Side-chain swaps in a minibinder against an Activator of Hsp90 ATPase homologue

The target was the Activator of Hsp90 ATPase homologue 1/2-like C-terminal domain-containing protein from Actinomycetota.

Target sequence: MELSGETGTFTISRIVAAPLDQVWRAYMTPSQFVQFWAPAAVEIPLDSVVIEPRVGGRFECTMIVEGVANHNVGTFVEFVEHSHFRFGEPRFSEGFSSIMSFAEVSDGTRINVEQSGLPVEYLEGATEGFTSVFDQLEELLARG

Starting binder sequence: MSAEEEARRLLREAVRVAREIKAELERNGDEASPEMRRRAQAILFDLMRHLIRHPELRASSRELRVAANTLKLSFPKGGFNVDTFLEVFGR

This is the structural model for those sequences.
């Protein structure tokens, strides 16, 4: 039996031991963002980061791995300060969407990620990628 | 057809469709038609699935490893960027 191009929705959550405003600031501050947003083997040049924190704002960076630049060009389609944002690239994709949600909880901040429109074969790789992002974020916040 | 030959066929198809989208954007401004976007996504998803199912291709071929990296970096972080794909593979 052949499965033809099935897509799905990926979700992952992490509670980080830091206040909500500190976690939010890490996502919205380019100098902090570059330290955790991608796995360690991927470099994000600081001067490639554009974060315009509003609906319609740019959400962009360059990711370099093995000397090859990958230009991620996104737009915030939803943005509520200290709560959540959704981003995508509607010019080139259909049905793909990513949302990051942040909630204050008794032992820190719960971060929830939901991504839609991914091939089902990708979901394990997405888990690995975001686990790495969360680990690096926790390390960053522990430093200060 | 071998797994490597199929991967390279899919990559050539992805480049061809990316060029068509780019040309359409240059003629029409800000967006490709929904049909073109769906076509591009289907080919890129096929390529992505093939490379996931054949991890040995990434070990034996730098070009296919770069393709897999480009696809992986695009989806979790904000979607596919056809300009990046053409810059990397569009020669």
């Amino acid at each position: 039996m052949e499965l033809s191009g099935e897509t799905g929705t990926f979700t992952i959550s992490r509670i980080v031991a830091a206040p909500l405003d500190q976690v939010w600031r890490a996502y919205m501050t380019p100098s902090q963002f570059v330290q955790f947003w991608a796995p360690a083997a991927v470099e994000i040049p600081l001067d490639s980061v554009v974060i315009e924190p509003r609906v319609g704002g740019r959400f962009e960076c360059t990711m370099i791995v093995e000397g090859v630049a990958n230009h991620n060009v996104g737009t915030f389609v939803e943005f509520v300060e200290h709560s959540h944002f959704r981003f995508g690239e509607p010019r080139f994709s259909e049905g793909f969407s990513s949302i990051m949600s942040f909630a204050e909880v008794s032992d820190g901040t719960r971060i929830n990620v939901e991504q839609s429109g991914l091939p089902v074969e990708y979901l394990e790789g997405a888990t690995e990628g975001f686990t790495s992002v969360f680990d690096q974020l926790e390390e960053l916040l522990a430093r200060g | 057809m071998s797994a490597e030959e199929e991967a390279r066929r899919l990559l050539r198809e992805a480049v061809r469709v990316a060029r068509e989208i780019k040309a359409e954007l240059e003629r029409n401004g800000d967006e490709a038609s929904p049909e073109m976007r769906r076509r591009a996504q289907a080919i890129l998803f096929d390529l992505m699935r093939h490379l996931i199912r054949h991890p040995e291709l990434r070990a034996s071929s730098r070009e296919l490893r770069v393709a897999a990296n480009t696809l992986k970096l695009s989806f979790p972080k904000g979607g596919f960027n056809v300009d990046t794909f053409l810059e990397v593979f569009g020669r």

Nothing was measured in the laboratory; all structures and outcomes described here are computed predictions.

1. The swaps R37K/K77F/V88K were made in the starting binder, where Arg37 paired with target Glu94, Lys77 touched target Trp37 and Met63, and Val88 met target Val68. Predicted binding was about the same, so the start remained the working design. Lys37 kept the salt bridge and Phe77 added target Pro39 and Phe130, but hydrogen bonds lost elsewhere may have offset this.

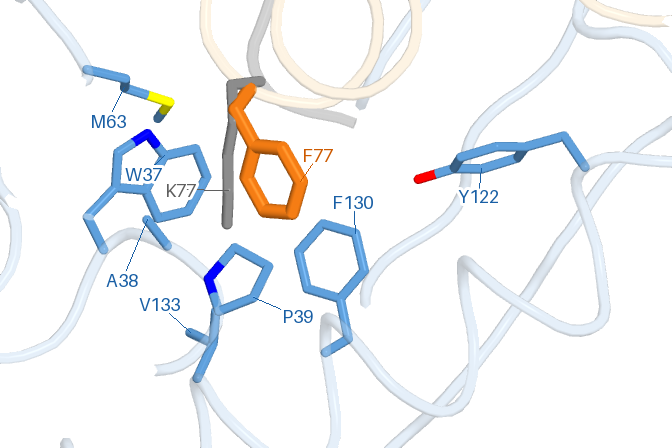
K77F beside target Trp37, Pro39, Met63 and Phe130, with the old side chain gray, the new one orange and target residues blue. Here and below, any dashes link polar atoms that lie close in one sampled model; the description keeps to bonds found in a majority of the models.

2. K72F/P76M replaced two residues of binder helix 4 that rested against target Tyr122. This version came out ahead in the prediction and became the working design. Phe72 spread over target Tyr122, Gly125 and Ala126, while Met76 reached target Pro39, Gly129 and Phe130. Covering this largely nonpolar surface probably helped, although neither swap was tested alone.

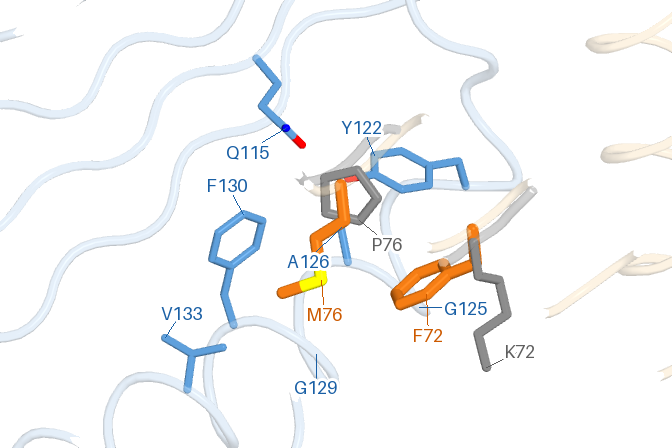
K72F/P76M with target Tyr122, Gly125, Ala126, Gly129 and Phe130.

3. S74A/F75I/N81S changed binder Phe75, which lay on target Leu118, Pro119 and Tyr122, and two residues with only glancing contacts. Predicted binding was weaker, and the swaps were dropped. Ser81 met target His71, but Ile75 missed target Pro119, and binder Phe72 lost target Gly125 and Ala126. The smaller, branched isoleucine may have seated the helix less well.

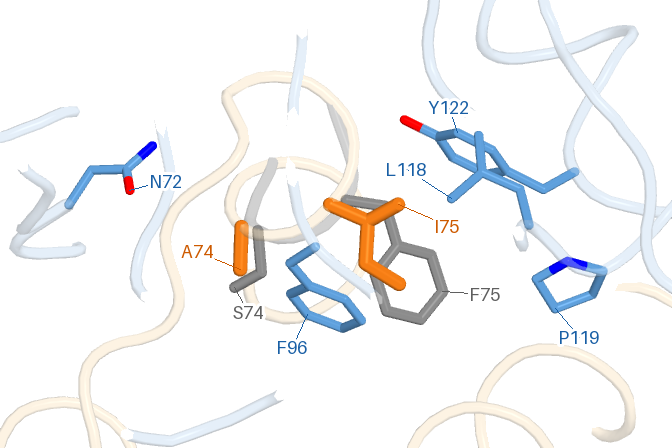
S74A/F75I with target Asn72, Phe96, Leu118, Pro119 and Tyr122.

4. Before R49V/F75W/K77R, binder Arg49 bonded to target Gly5 and Glu121, Phe75 lay against target Leu118, Pro119 and Tyr122, and Lys77 bonded to the backbone of target Trp37. The design was predicted to bind worse and was set aside. Val49 could form neither of arginine's polar links, and Trp75 gained target Phe96 but left Pro119 and Tyr122. Either loss could have been responsible.

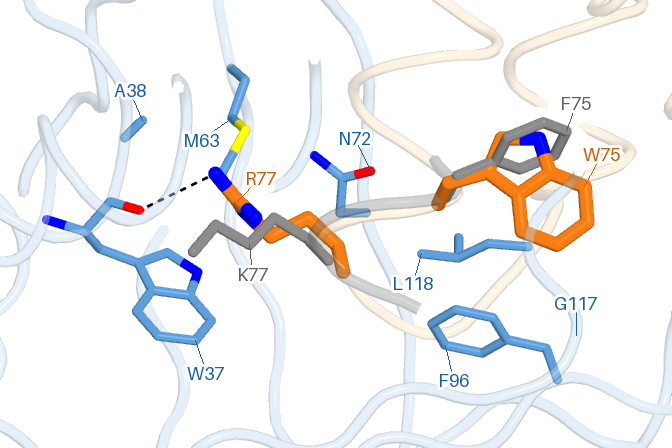
F75W/K77R with target Trp37, Met63, Phe96 and Leu118.

5. R38L/K77R altered binder Arg38, salt-bridged to target Glu94, and Lys77, hydrogen-bonded to target Trp37 and Asn72. The pair came out behind in the prediction and was not kept. Both new residues stayed in contact, but without those polar links, which may explain the decline.

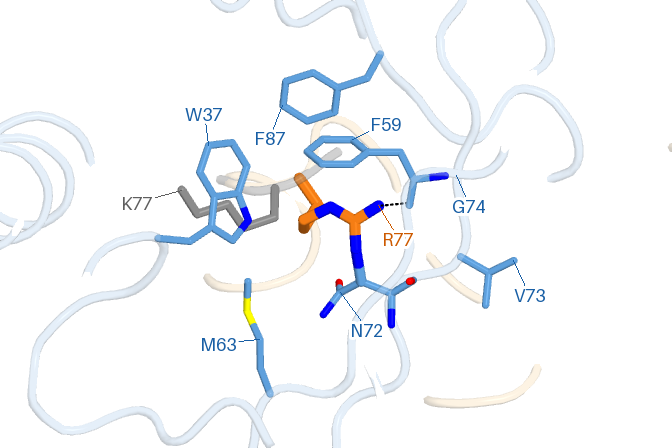
K77R with target Trp37, Met63 and Asn72.

6. Q41L/F80V replaced binder Gln41, which bonded to the backbone of target Glu94, and Phe80, a loop residue on target Phe92. Predicted binding hardly moved, and the working design stood. Val80 still reached target Phe92, and Leu41 met target Leu3, perhaps compensating for the lost hydrogen bond.

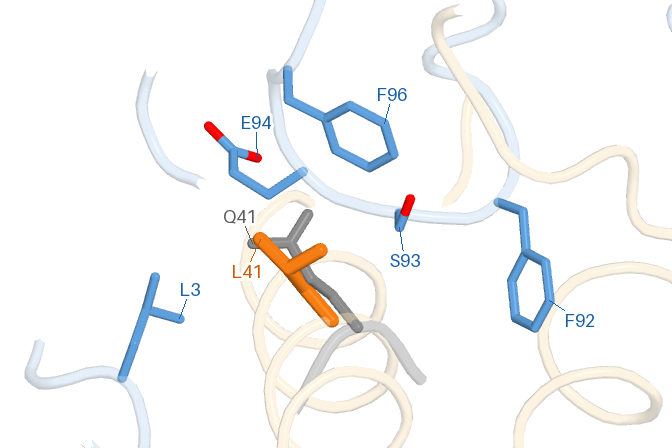
Q41L with target Leu3, Phe92 and Glu94.

7. R62H/L73A lay in binder helix 4, where Arg62 bonded to the backbone of target Glu66 and Leu73 sat against target Met63 and Asn70. Predicted binding was much weaker, and both swaps were discarded. His62 made no lasting contact, and Ala73 offered only a backbone hydrogen bond to target Asn72. An unfilled space beside target Met63 was a plausible cause, though R62H may have contributed.

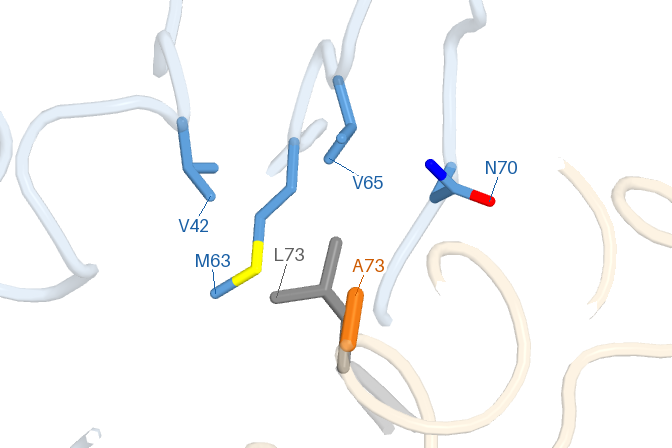
L73A with target Val42, Met63, Val65 and Asn70.

8. T70M/T84Q/G90E changed two binder threonines that touched target Asn70 and a loop glycine with no stable partner. The design fell far behind in the prediction and was dropped. Met70 only grazed target Asn70, Gln84 shifted to target Ala69 and His71, and Glu90 made no steady contact. Loosening both contacts with target Asn70 may have mattered, as may losing the flexible glycine.

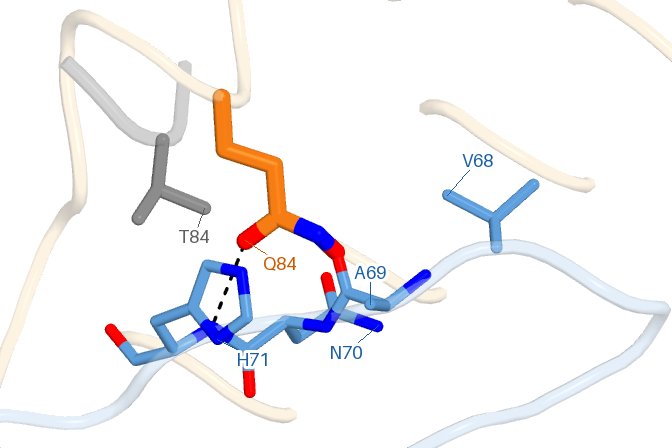
T84Q with target Ala69, Asn70 and His71.

9. Q41V/F72T replaced binder Gln41, bonded to target Glu94, and Phe72, which covered target Tyr122, Gly125 and Ala126. This design was predicted to bind worse and was not retained. Val41 had no stable partner, and Thr72 merely brushed target Tyr122. Both short side chains probably lacked the necessary reach.

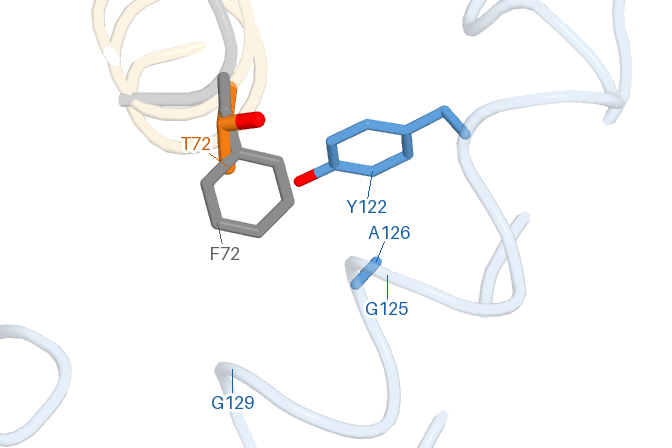
F72T with target Tyr122, Gly125 and Ala126.

10. I21F/T70M changed Ile21 of binder helix 1, which touched target Phe92, and Thr70, hydrogen-bonded to target Asn70. Predicted binding was stronger, making this the working design. Phe21 contacted target Arg91 as well as Phe92, binder Asp30 gained a salt bridge to that arginine, and Met70 lay against target Asn70. The closer engagement of target Arg91 may have supplied the gain. Evidently T70M did not always bring the decline seen in design 8.

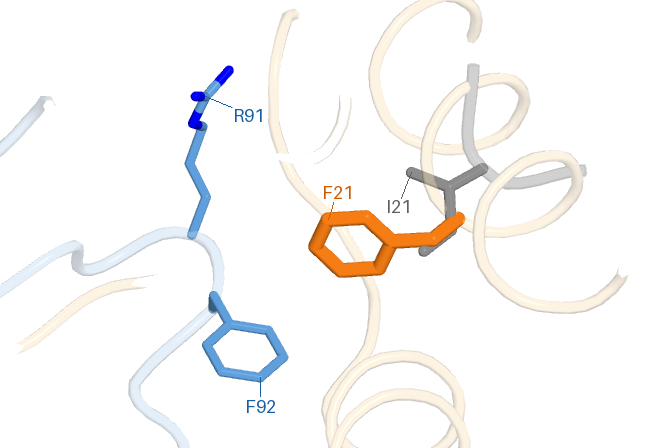
I21F with target Arg91 and Phe92.

11. F21L/K77F exchanged binder Phe21, on target Arg91 and Phe92, and Lys77, on target Trp37 and Met63. The prediction was essentially level, and neither swap was adopted. Leu21 nearly lost contact, whereas Phe77 added target Ala38, Pro39 and Val133, so a loss and a gain may have cancelled.

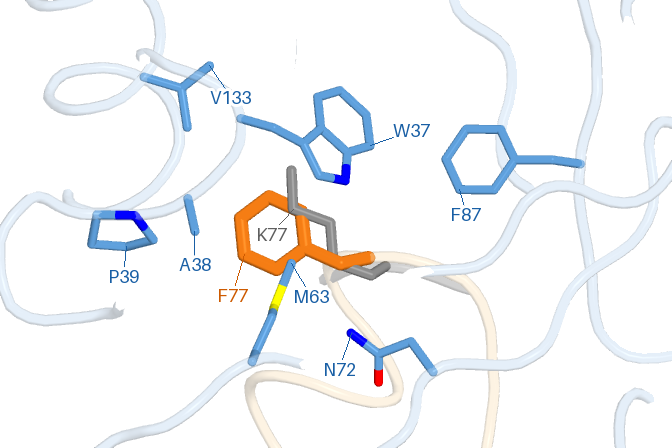
K77F with target Trp37, Ala38, Pro39, Met63 and Val133.

12. R37K/K77F/V88L replaced binder Arg37, on target Arg91 and Glu94, Lys77, on target Trp37 and Met63, and Val88, now scarcely reaching target Val68. The combination was predicted to bind better and became the working design. Lys37 kept the salt bridge to target Glu94 and bonded to the target's Pro90 backbone, Phe77 added target Ala38 and Pro39, and Leu88 restored contact with target Val68. Leucine may have suited that nonpolar neighbor better than the lysine of design 1, but the backgrounds also differed.

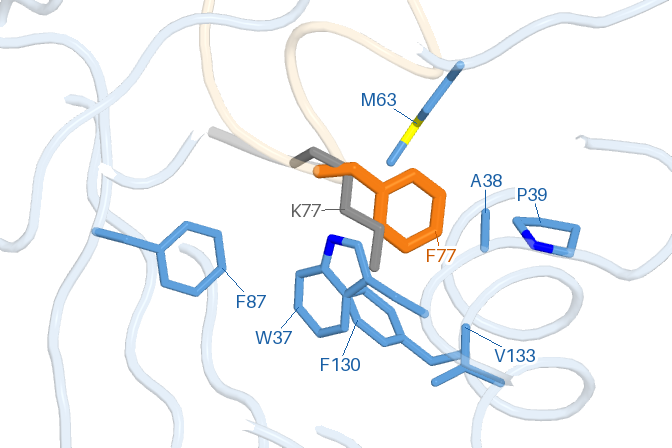
K77F with target Trp37, Ala38, Pro39 and Met63.

13. R53A/F72L changed binder Arg53, salt-bridged to target Glu121, and Phe72, on target Tyr122, Gly125 and Ala126. Predicted binding was similar, leaving the working design in place. Ala53 lost contact, and Leu72 held only target Tyr122. That contact may have been sufficient, and the salt bridge was perhaps dispensable because binder Arg49 paired with the same glutamate.

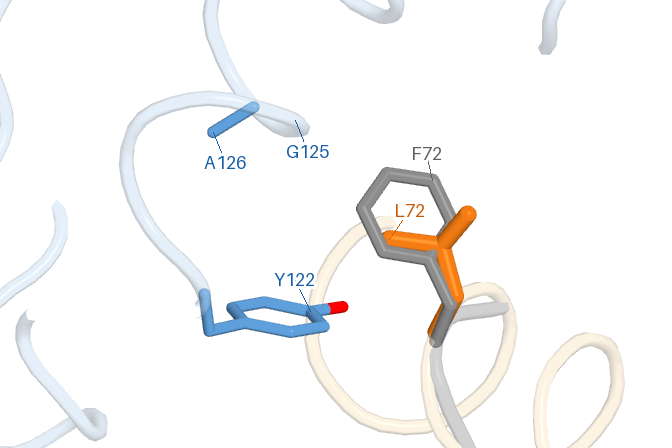
F72L with target Tyr122, Gly125 and Ala126.

14. R53E/F77G reversed the binder charge facing target Glu121 and removed the ring lying on target Trp37, Ala38, Pro39 and Met63. The design came out about even in the prediction and was not carried forward. Glu53 sat near a like charge and Gly77 hardly met the target, so the contacts did not explain this tolerance.

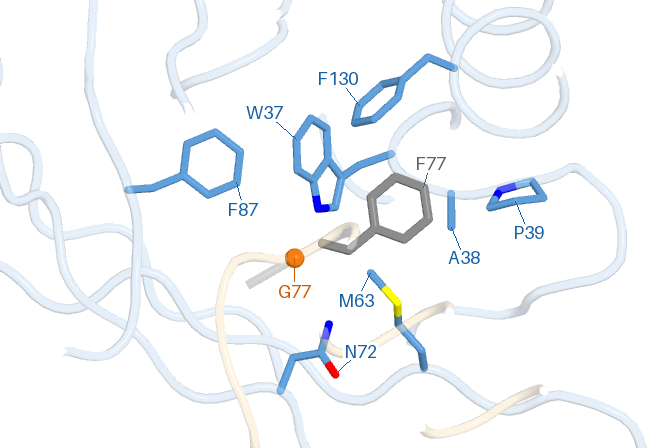
F77G with target Trp37, Pro39, Met63, Asn72 and Phe87.

15. M70E/F77R put charges in place of binder Met70, on target Asn70, and Phe77, on the target patch around Trp37. Predicted binding weakened, and the swaps were dropped. Glu70 still touched target Asn70, while Arg77 lost target Ala38 and Pro39. Since glycine had been tolerated at position 77, the cost of partly burying a charge seemed likelier than lost packing.

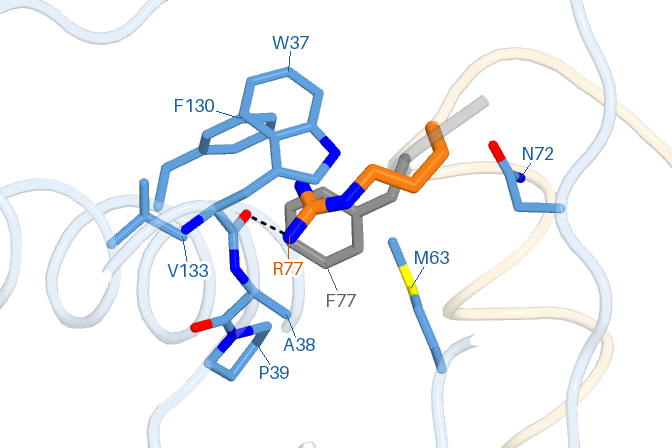
F77R with target Trp37, Ala38, Pro39, Met63 and Asn72.

16. R38H/L44I lay in binder helix 2, where Arg38 touched target Glu94 and Leu44 touched target Phe92. With little change in predicted binding, the working design stayed. Ile44 preserved its contact and His38 had no steady one, suggesting that position 38 contributed little here.

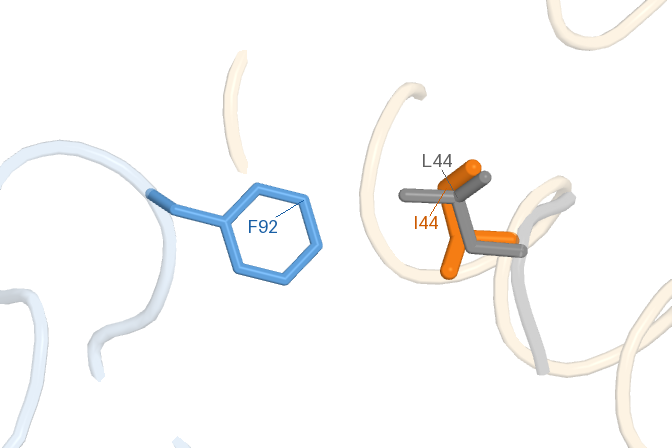
L44I with target Phe92.

17. R38Q/L73H/M76V replaced binder Arg38, on target Glu94, Leu73, on target Met63, and Met76, on target Tyr122, Gly129 and Phe130. The design was predicted to bind about equally well and was not adopted. Gln38 lost contact, but His73 met target Pro39, Val42 and Met63, and Val76 met target Ala126 and Phe130. Histidine apparently filled space that alanine had left open in design 7.

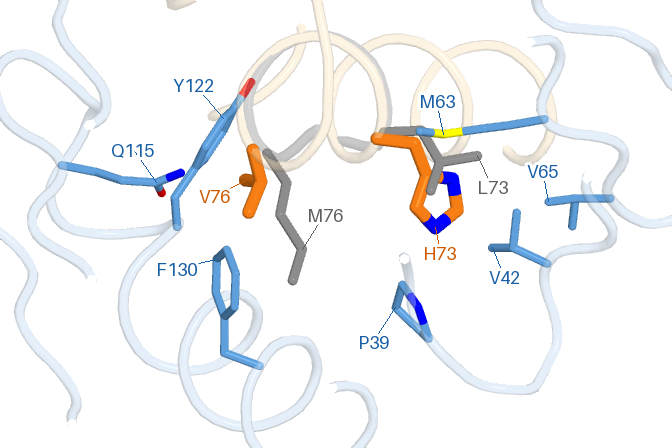
L73H/M76V with target Pro39, Val42, Met63, Gln115 and Phe130.

18. R49M/N69W changed binder Arg49, bonded to target Gly5 and Glu121, and Asn69, which skimmed target Val65 and Glu66. It came out behind in the prediction and was discarded. Trp69 rested on target Val65, and Met49 kept most of arginine's packing without its polar links. As in design 4, losing the salt bridge was a plausible cause.

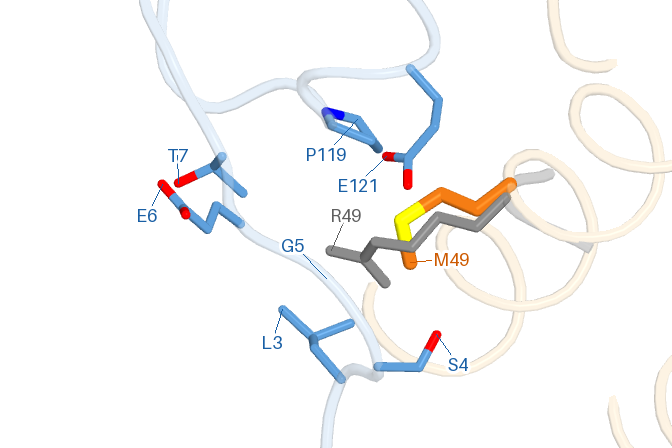
R49M with target Ser4, Gly5, Pro119 and Glu121.

Design 12 was the best overall, carrying I21F/R37K/T70M/K72F/P76M/K77F/V88L. It was predicted to bind far better than the start, and its interface was modelled with confidence.

Final binder sequence: MSAEEEARRLLREAVRVAREFKAELERNGDEASPEMKRRAQAILFDLMRHLIRHPELRASSRELRVAANMLFLSFMFGGFNVDTFLELFGR

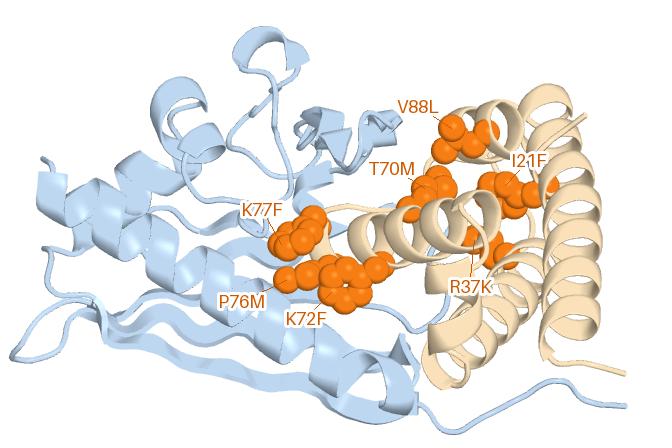
The final complex, with the target pale blue, the binder pale orange and side chains that differ from the start as orange spheres.

Because swaps always came in groups, the preferences of individual positions are inferences. The predictions favored a largely nonpolar face on binder helix 4: phenylalanine or leucine at 72 against target Tyr122, leucine or histidine at 73 against target Met63, phenylalanine at 75 against target Leu118, and methionine or valine at 76 against target Phe130. Around this face, they favored phenylalanine at 21 beside target Arg91 and Phe92, a positive charge at 37 for target Glu94, arginine at 49 for target Glu121, and leucine at 88 on target Val68. Phenylalanine fitted at binder position 77 but appeared dispensable, as did the arginines at 38 and 53 in the final background.

Designs with weaker predicted binding carried short side chains at binder positions 72 or 73, isoleucine or tryptophan at 75, an uncharged residue at 49, or arginine at 77. The combinations the predictions disfavored most were R62H/L73A and T70M/T84Q/G90E.